The target is a BEN domain-containing protein from Araneus ventricosus: MKYRDLKKKYKLSKKNKEKVETENPDLVKIGQHLHIDKHRLALCRVTDFSKYTCDLMDVVFGRENLATSVLRGIKGTSKKVLDPNYVSDIQGHVACKFNVNVSLVRATMRNKLNSASKAVKCEKMQ

The starting binder is a nanobody, numbered sequentially along its chain: DVQLQASGGGSVQAGGSLRLSCVASQNIFSGSVSGWYRQVPGSQRERVALIVDDVTDYAGSVEGRFTISRDNAKNSIYLQMNNLKPEDSAVYYCRADGDEDYWGQGTQVTVSS

Predicted complex (target, then binder):
């Protein structure tokens, strides 16, 4: 393959990558992996980190997934583990936005999962 | 309905210590983001210390001087405040933010130089 052909192929690949990003104007990138609808993100409560974390988890994972998932696999459970890349992206984003440590955000996410599991169990027992 | 009762405030000279207590009418601290905030008249409430499970977070201005703790058996959280400074003077509010968001009535801390 001649140098001129390789250079042309590189430019075309870069242009396609940039075009794909501009054709999704409603998506916001959070961290390394998450792409979130900007209008749904704008509806998340920003009054404090706890409420923002909980709303963001609803947007990213959905309430049904949250009710049946855990942050970390534990012996004796068949529950799904949330995507660790998305969990990490949420942790970093929230910690930076509100100036709180990452471990506090992770503990808040765990509490949200516990609450979501309880709510589904109560509904099913009816 | 859940009630939070803050106590332990008072007047103390700079360098002194106080221990704040917040008692809940039911067990709500073990499943919430709990902690202490403070407010000086004319300013917004500022985060002082938080606890979730056994993870703590402190404002930079109080780190190393204040310690938050939780006793689930007593439905209580505490704030041990050491080496108090005049700039720590404020109304201190406890909070439990879980399924519902609850605030205490506040307790005044006054540090004189």
């Amino acid at each position: 393959m001649k140098y001129r052909d390789l250079k042309k192929k590189y430019k075309l690949s870069k242009k396609n990558k940039e075009k794909v990003e501009t054709e999704n104007p409603d998506l916001v990138k959070i961290g390394q992996h998450l792409h979130i609808d900007k209008h749904r993100l704008a509806l998340c409560r920003v009054t404090d980190f706890s409420k923002y974390t909980c709303d963001l988890m609803d947007v990213v994972f959905g309430r049904e997934n949250l009710a049946t998932s855990v942050l970390r696999g534990i012996k004796g459970t068949s529950k799904k583990v949330l995507d660790p890349n998305y969990v990490s992206d949420i942790q970093g984003h929230v910690a930076c936005k509100f100036n709180v440590n990452v471990s506090l955000v992770r503990a808040t996410m765990r509490n949200k999962l516990n609450s979501a599991s309880k709510a589904v169990k109560c509904e099913k027992m009816q | 309905d859940v009630q939070l009762q803050a106590s332990g405030g008072g007047s103390v000279q700079a360098g002194g210590s106080l221990r704040l207590s917040c008692v809940a009418s039911q067990n709500i601290f073990s499943g919430s983001v709990s902690g202490w905030y403070r407010q000086v008249p004319g300013s917004q409430r500022e985060r002082v210390a938080l606890i979730v499970d056994d993870v703590t977070d402190y404002a930079g201005s109080v780190e190393g001087r204040f310690t938050i703790s939780r006793d689930n058996a007593k439905n209580s959280i505490y704030l041990q405040m050491n080496n108090l400074k005049p700039e720590d003077s404020a109304v201190y509010y406890c909070r439990a933010d879980g399924d519902e968001d609850y605030w205490g009535q506040g307790t005044q801390v006054t540090v004189s130089s």

The site combines helical target residues F49, S50, K51, F98, S103, L104, A107, T108, R110 and N111 with loop residues D48 and N99 to N101. All structures and outcomes here are computed predictions, untested by experiment. Each candidate is compared with its parent, the best design so far, and substitutions are always in the binder.

Problem. R95 in CDR3 forms a salt bridge with target D48, close to the positive K51. Is the target predicted to be bound less tightly after R95Y?

Solution. Yes, less tightly, and the candidate has no reliable pose. Tyrosine cannot pair charges with D48, which may contribute. The starting design remains the parent.

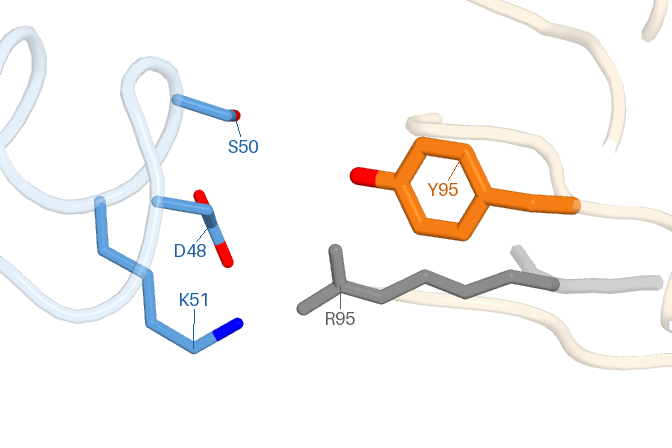
R95Y beside target D48, S50 and K51, with the old side chain gray, the new one orange and target residues blue. Throughout, dashed lines are the polar contacts of just the one model drawn; the discussion ignores those that don't recur across predictions.

Problem. In CDR2, D53 forms a salt bridge with target R110, and V55 rests against S103 and L104. Would D53H+V55G change predicted binding?

Solution. Yes, it weakens, and the placement becomes uncertain. Histidine gives up the negative charge and glycine the side chain, so either could be responsible.

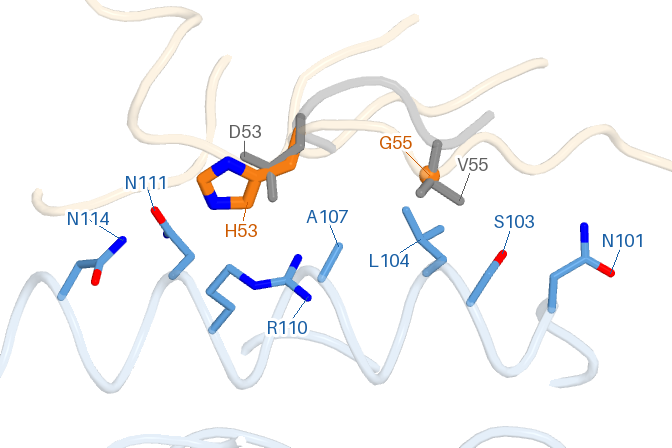
D53H+V55G near target S103, L104 and R110.

Problem. V55 lies against target S103 and L104. Is V55A alone predicted to be neutral?

Solution. No, it is beneficial and becomes the parent. Alanine still meets both residues, although binder D99 loses its hydrogen bond to target S115. A methyl group may fit more easily against this helix than branched valine.

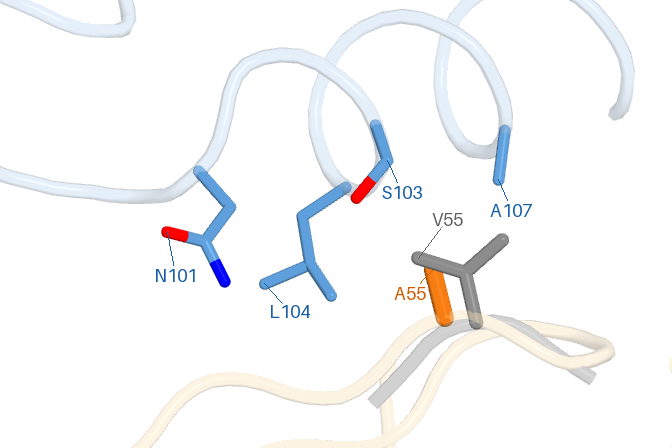
V55A with target S103 and L104.

Problem. D57 in CDR2 touches target V100, N101 and L104 and hydrogen-bonds to N101, including its backbone. Is D57S predicted to enhance affinity, reduce it or be neutral?

Solution. It reduces it sharply, leaving no dependable pose. Serine is shorter and uncharged, and probably cannot reproduce the carboxylate's hydrogen bonds.

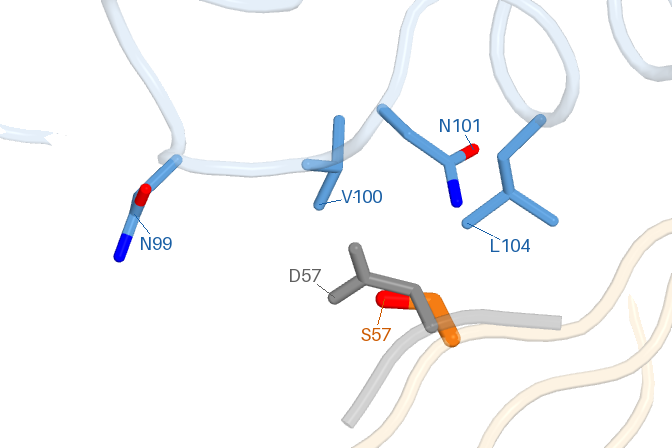
D57S with target V100, N101 and L104.

Problem. V33 in CDR1 contacts target F49 and S50, while D57 hydrogen-bonds to N101. What does V33T+D57I do to modelled binding?

Solution. It impairs it severely, and the pose is unresolved. Isoleucine's side chain cannot hydrogen-bond, which fits the serine result, but placing polar threonine beside F49 may also hurt.

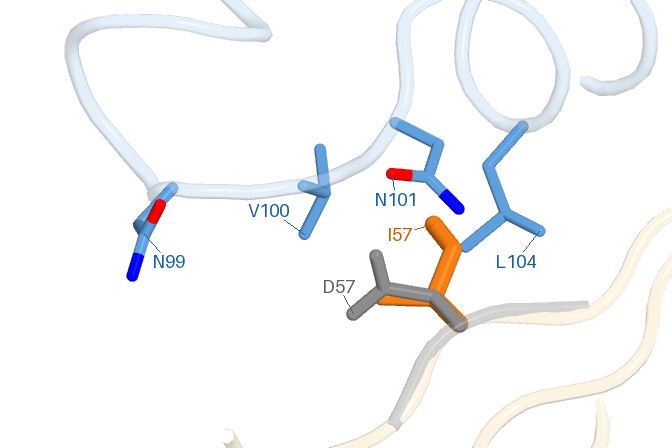
D57I, overlaid on the parent's pose, near target V100, N101 and L104.

Problem. A55 sits against target S103 and L104. Does A55Y retain less predicted affinity than the parent?

Solution. Yes, far less, with no convincing placement. The ring probably needs more room than this spot offers.

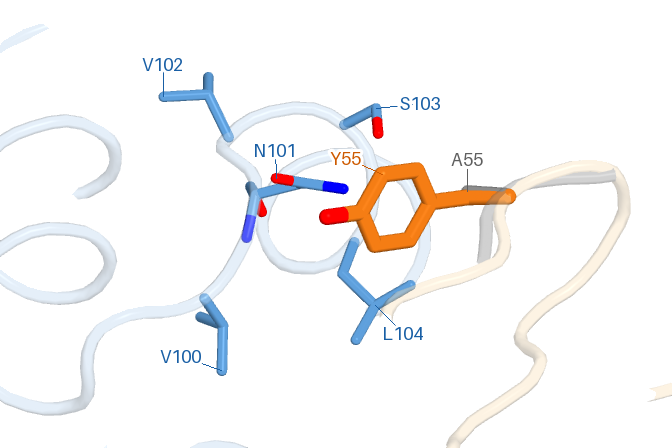
A55Y, overlaid on the parent's pose, near target S103 and L104.

Problem. G31 in CDR1 and T56 in CDR2 make backbone hydrogen bonds to target N111 and N101, respectively. Is the target expected to be held less tightly after G31R+T56Y?

Solution. Yes, much less tightly, and the pose is uncertain. Either bulky side chain might disturb the backbone's approach, and their effects cannot be separated.

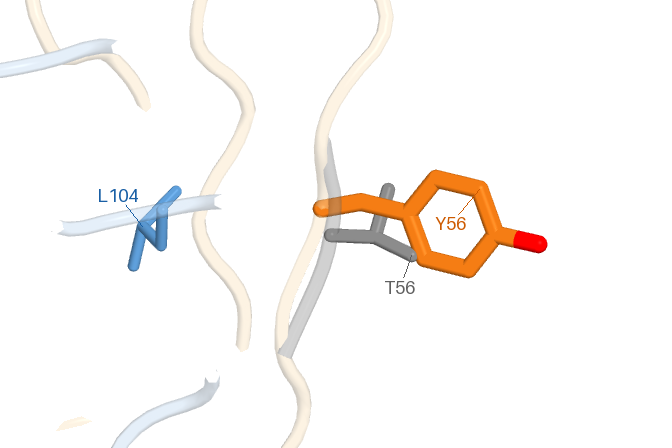
T56Y with target L104.

Problem. T56 reaches target N101 through its backbone. Would T56E alter predicted binding?

Solution. Yes, it binds more weakly in the model. The backbone bond survives, so the contacts do not explain the loss. Branched threonine may support the local shape better than glutamate.

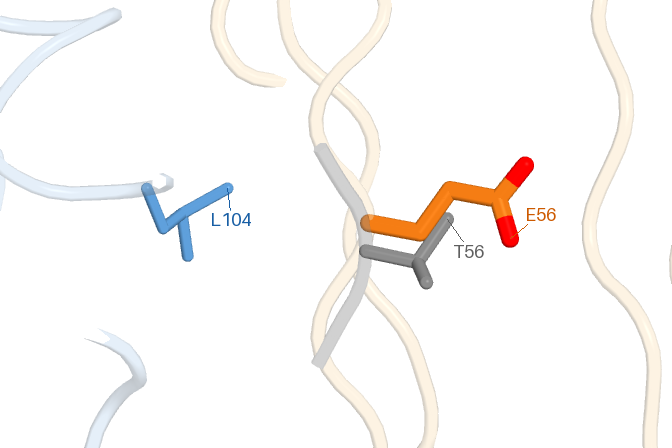
T56E with target L104.

Problem. V33 touches target F49 and S50. Is V33L neutral for computed binding?

Solution. Yes, about neutral, and the parent keeps valine. Leucine preserves the F49 contact but leaves S50, as does a hydrogen bond from binder D97. Either aliphatic side chain seems to suit the F49 ring.

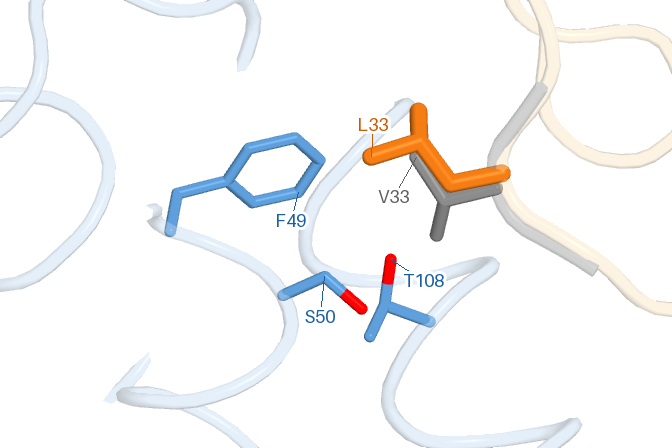
V33L with target F49, S50 and T108.

Problem. L50 in CDR2 lies against target L104. Classify L50F as affinity-enhancing, affinity-reducing or neutral in the prediction.

Solution. Strongly affinity-reducing, without a trustworthy pose. Both side chains are hydrophobic, so the wider, rigid ring probably has the wrong shape here.

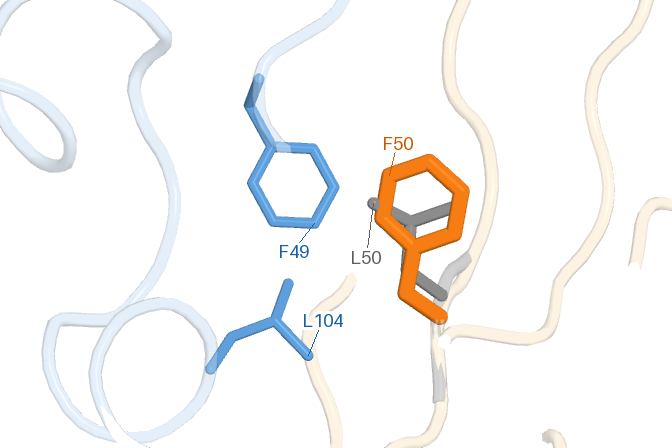
L50F with target F49 and L104.

Problem. A55 meets target S103 and L104. D97 in CDR3 forms a salt bridge with K51 and a hydrogen bond with S50, but lies near the negative D48. Explain the predicted effect of A55G+D97E.

Solution. It impairs binding. Glycine only grazes S103 and L104. Glutamate rests on S50 and keeps that hydrogen bond, but loses the salt bridge while staying near D48. Either change could account for the decline.

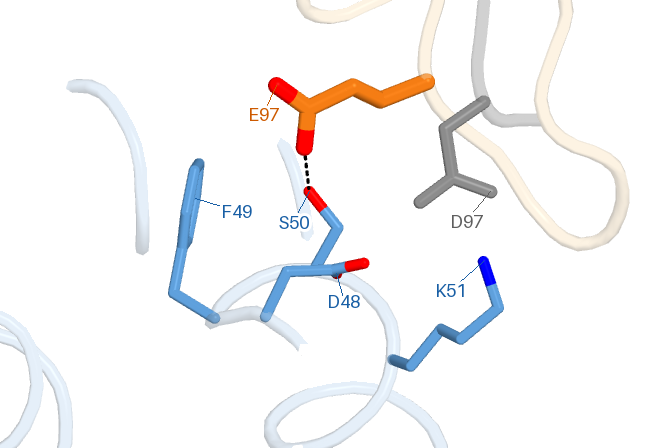
D97E with target D48, F49, S50 and K51.

Problem. V52 in CDR2 contacts target L104 and A107. Does V52I retain less computed affinity than the parent?

Solution. No, it holds more and is carried forward. Isoleucine meets the same residues, and its extra carbon may fill this hydrophobic patch better.

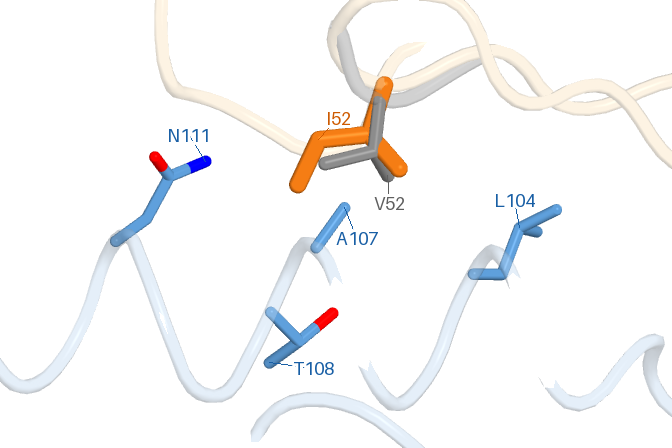
V52I with target L104, A107, T108 and N111.

Problem. S34 in CDR1 has no lasting contact with the target. Is binding predicted to be less tight after S34M?

Solution. No, tighter, and this becomes the parent. Methionine makes no consistent contact either, but the hydrogen bond to target N111 now comes from binder D53 instead of the G31 backbone. The benefit may be indirect, through a shift in the loops.

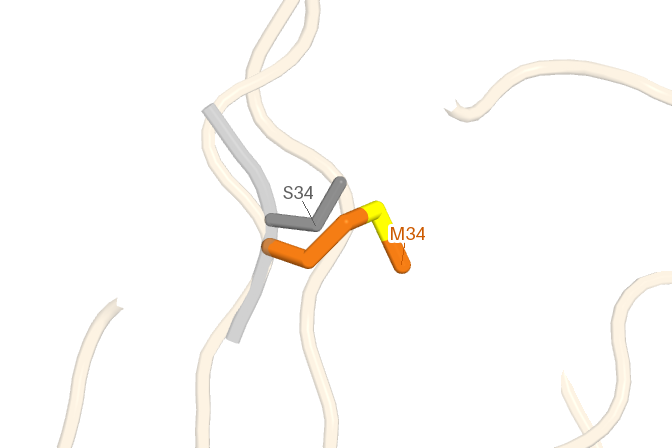
S34M, with no target residue close enough to draw.

Problem. A55 touches target S103 and L104, while D97 bonds to S50 and K51 near D48. Would A55D+D97Y bind any differently in the model?

Solution. No, essentially no differently, so the parent stays. D55 touches only S103, and Y97 lies across D48, F49 and S50. Binder D101 pairs with K51, though close to D48, and D53 loses its bond to N111. Gains and losses may cancel.

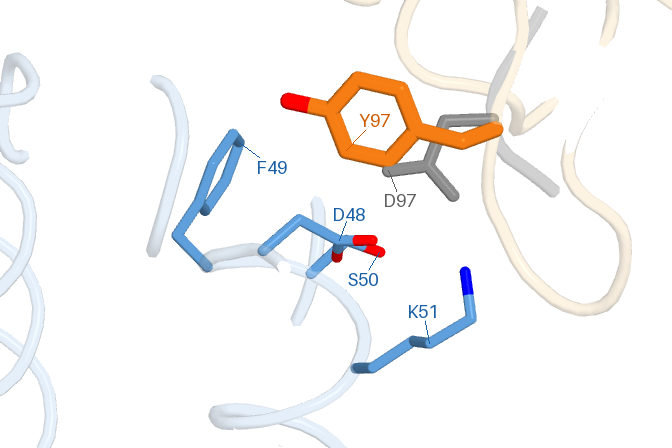
D97Y with target D48, F49, S50 and K51.

Problem. G31 now only brushes target N111. Is G31I expected to be neutral?

Solution. No, it is detrimental. Isoleucine adds little contact, and the N111 hydrogen bond passes from binder D53 to the backbone of binder S30. The loop may need glycine's flexibility.

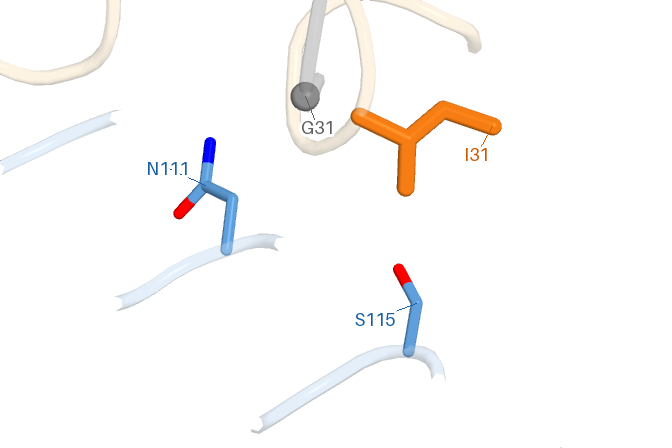
G31I with target N111 and S115.

Problem. L50 rests against target F49 and L104, and R95 pairs with D48. How should L50E+R95H be classified for predicted affinity?

Solution. As strongly affinity-reducing, with an uncertain pose. Glutamate brings charge to a hydrophobic patch, and histidine lacks arginine's reach and dependable charge. Either could be costly.

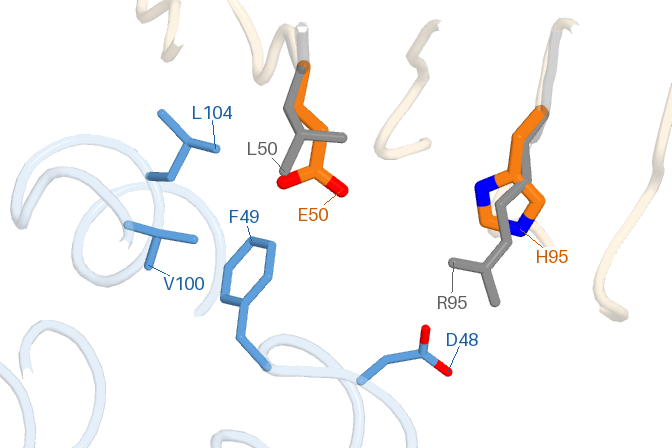
L50E+R95H, overlaid on the parent's pose, near target D48, F49 and L104.

Problem. R95 still forms its salt bridge with target D48. What does R95L do to computed binding?

Solution. It impairs it greatly, and no pose is dependable. Like tyrosine and histidine, leucine probably lacks the long, positive side chain that suits this position.

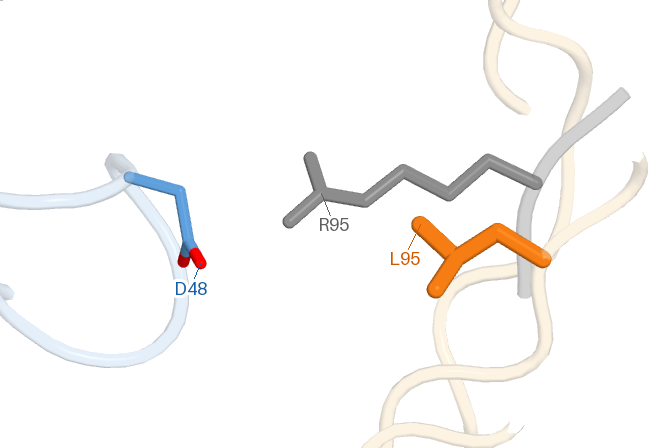
R95L with target D48.

Problem. I52 contacts target L104 and A107, and D97 bonds to S50 and K51 beside D48. Does I52L+D97F retain less predicted affinity than the parent?

Solution. No, it holds far more, and both substitutions are kept. L52 meets A107 and T108, while F97 covers D48, F49 and S50. Binder D101 takes over the K51 salt bridge, though near D48. Better nonpolar packing is a plausible cause, but neither substitution is tested alone. R95 loses its salt bridge, so that bond is not indispensable here.

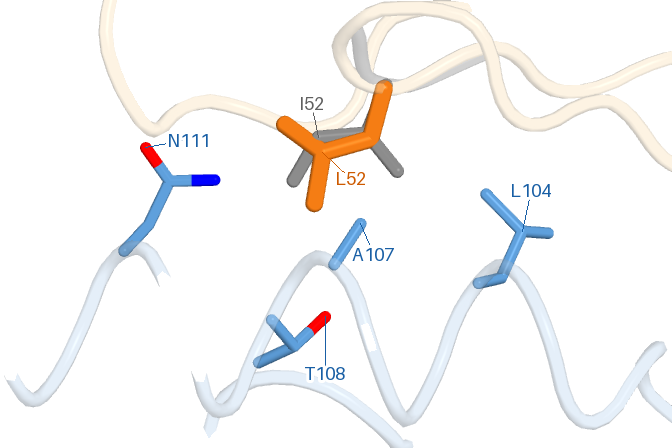
I52L with target L104, A107, T108 and N111.

The best design overall carries S34M+V52L+V55A+D97F. It has a confidently modelled interface and is predicted to bind far better than the start: DVQLQASGGGSVQAGGSLRLSCVASQNIFSGSVMGWYRQVPGSQRERVALILDDATDYAGSVEGRFTISRDNAKNSIYLQMNNLKPEDSAVYYCRAFGDEDYWGQGTQVTVSS

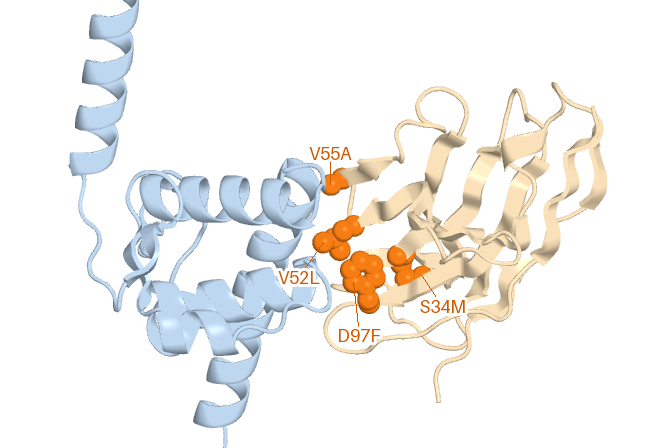
The final complex, with the target pale blue, the binder pale orange and side chains that differ from the start as orange spheres.

The predictions favor well-fitted hydrophobic side chains over target F49, L104, A107 and T108: valine or leucine at binder position 33, leucine at 50, and leucine at 52 together with phenylalanine at 97. Alanine suits position 55, and methionine at 34 seems to help indirectly.

Around this patch, they favor keeping the binder's polar contacts: D57 and the T56 backbone with target N101, D53 with R110 and N111, and D101 with K51. Framework R47 also bonds to the backbone of target F98 and N99, though it is never varied.

They disfavor aromatic rings at 50 and 55, glutamate at 56, isoleucine at 31 and replacing D57. They also favor keeping R95, since every candidate lacking it fares worse, even though the final design does without its salt bridge.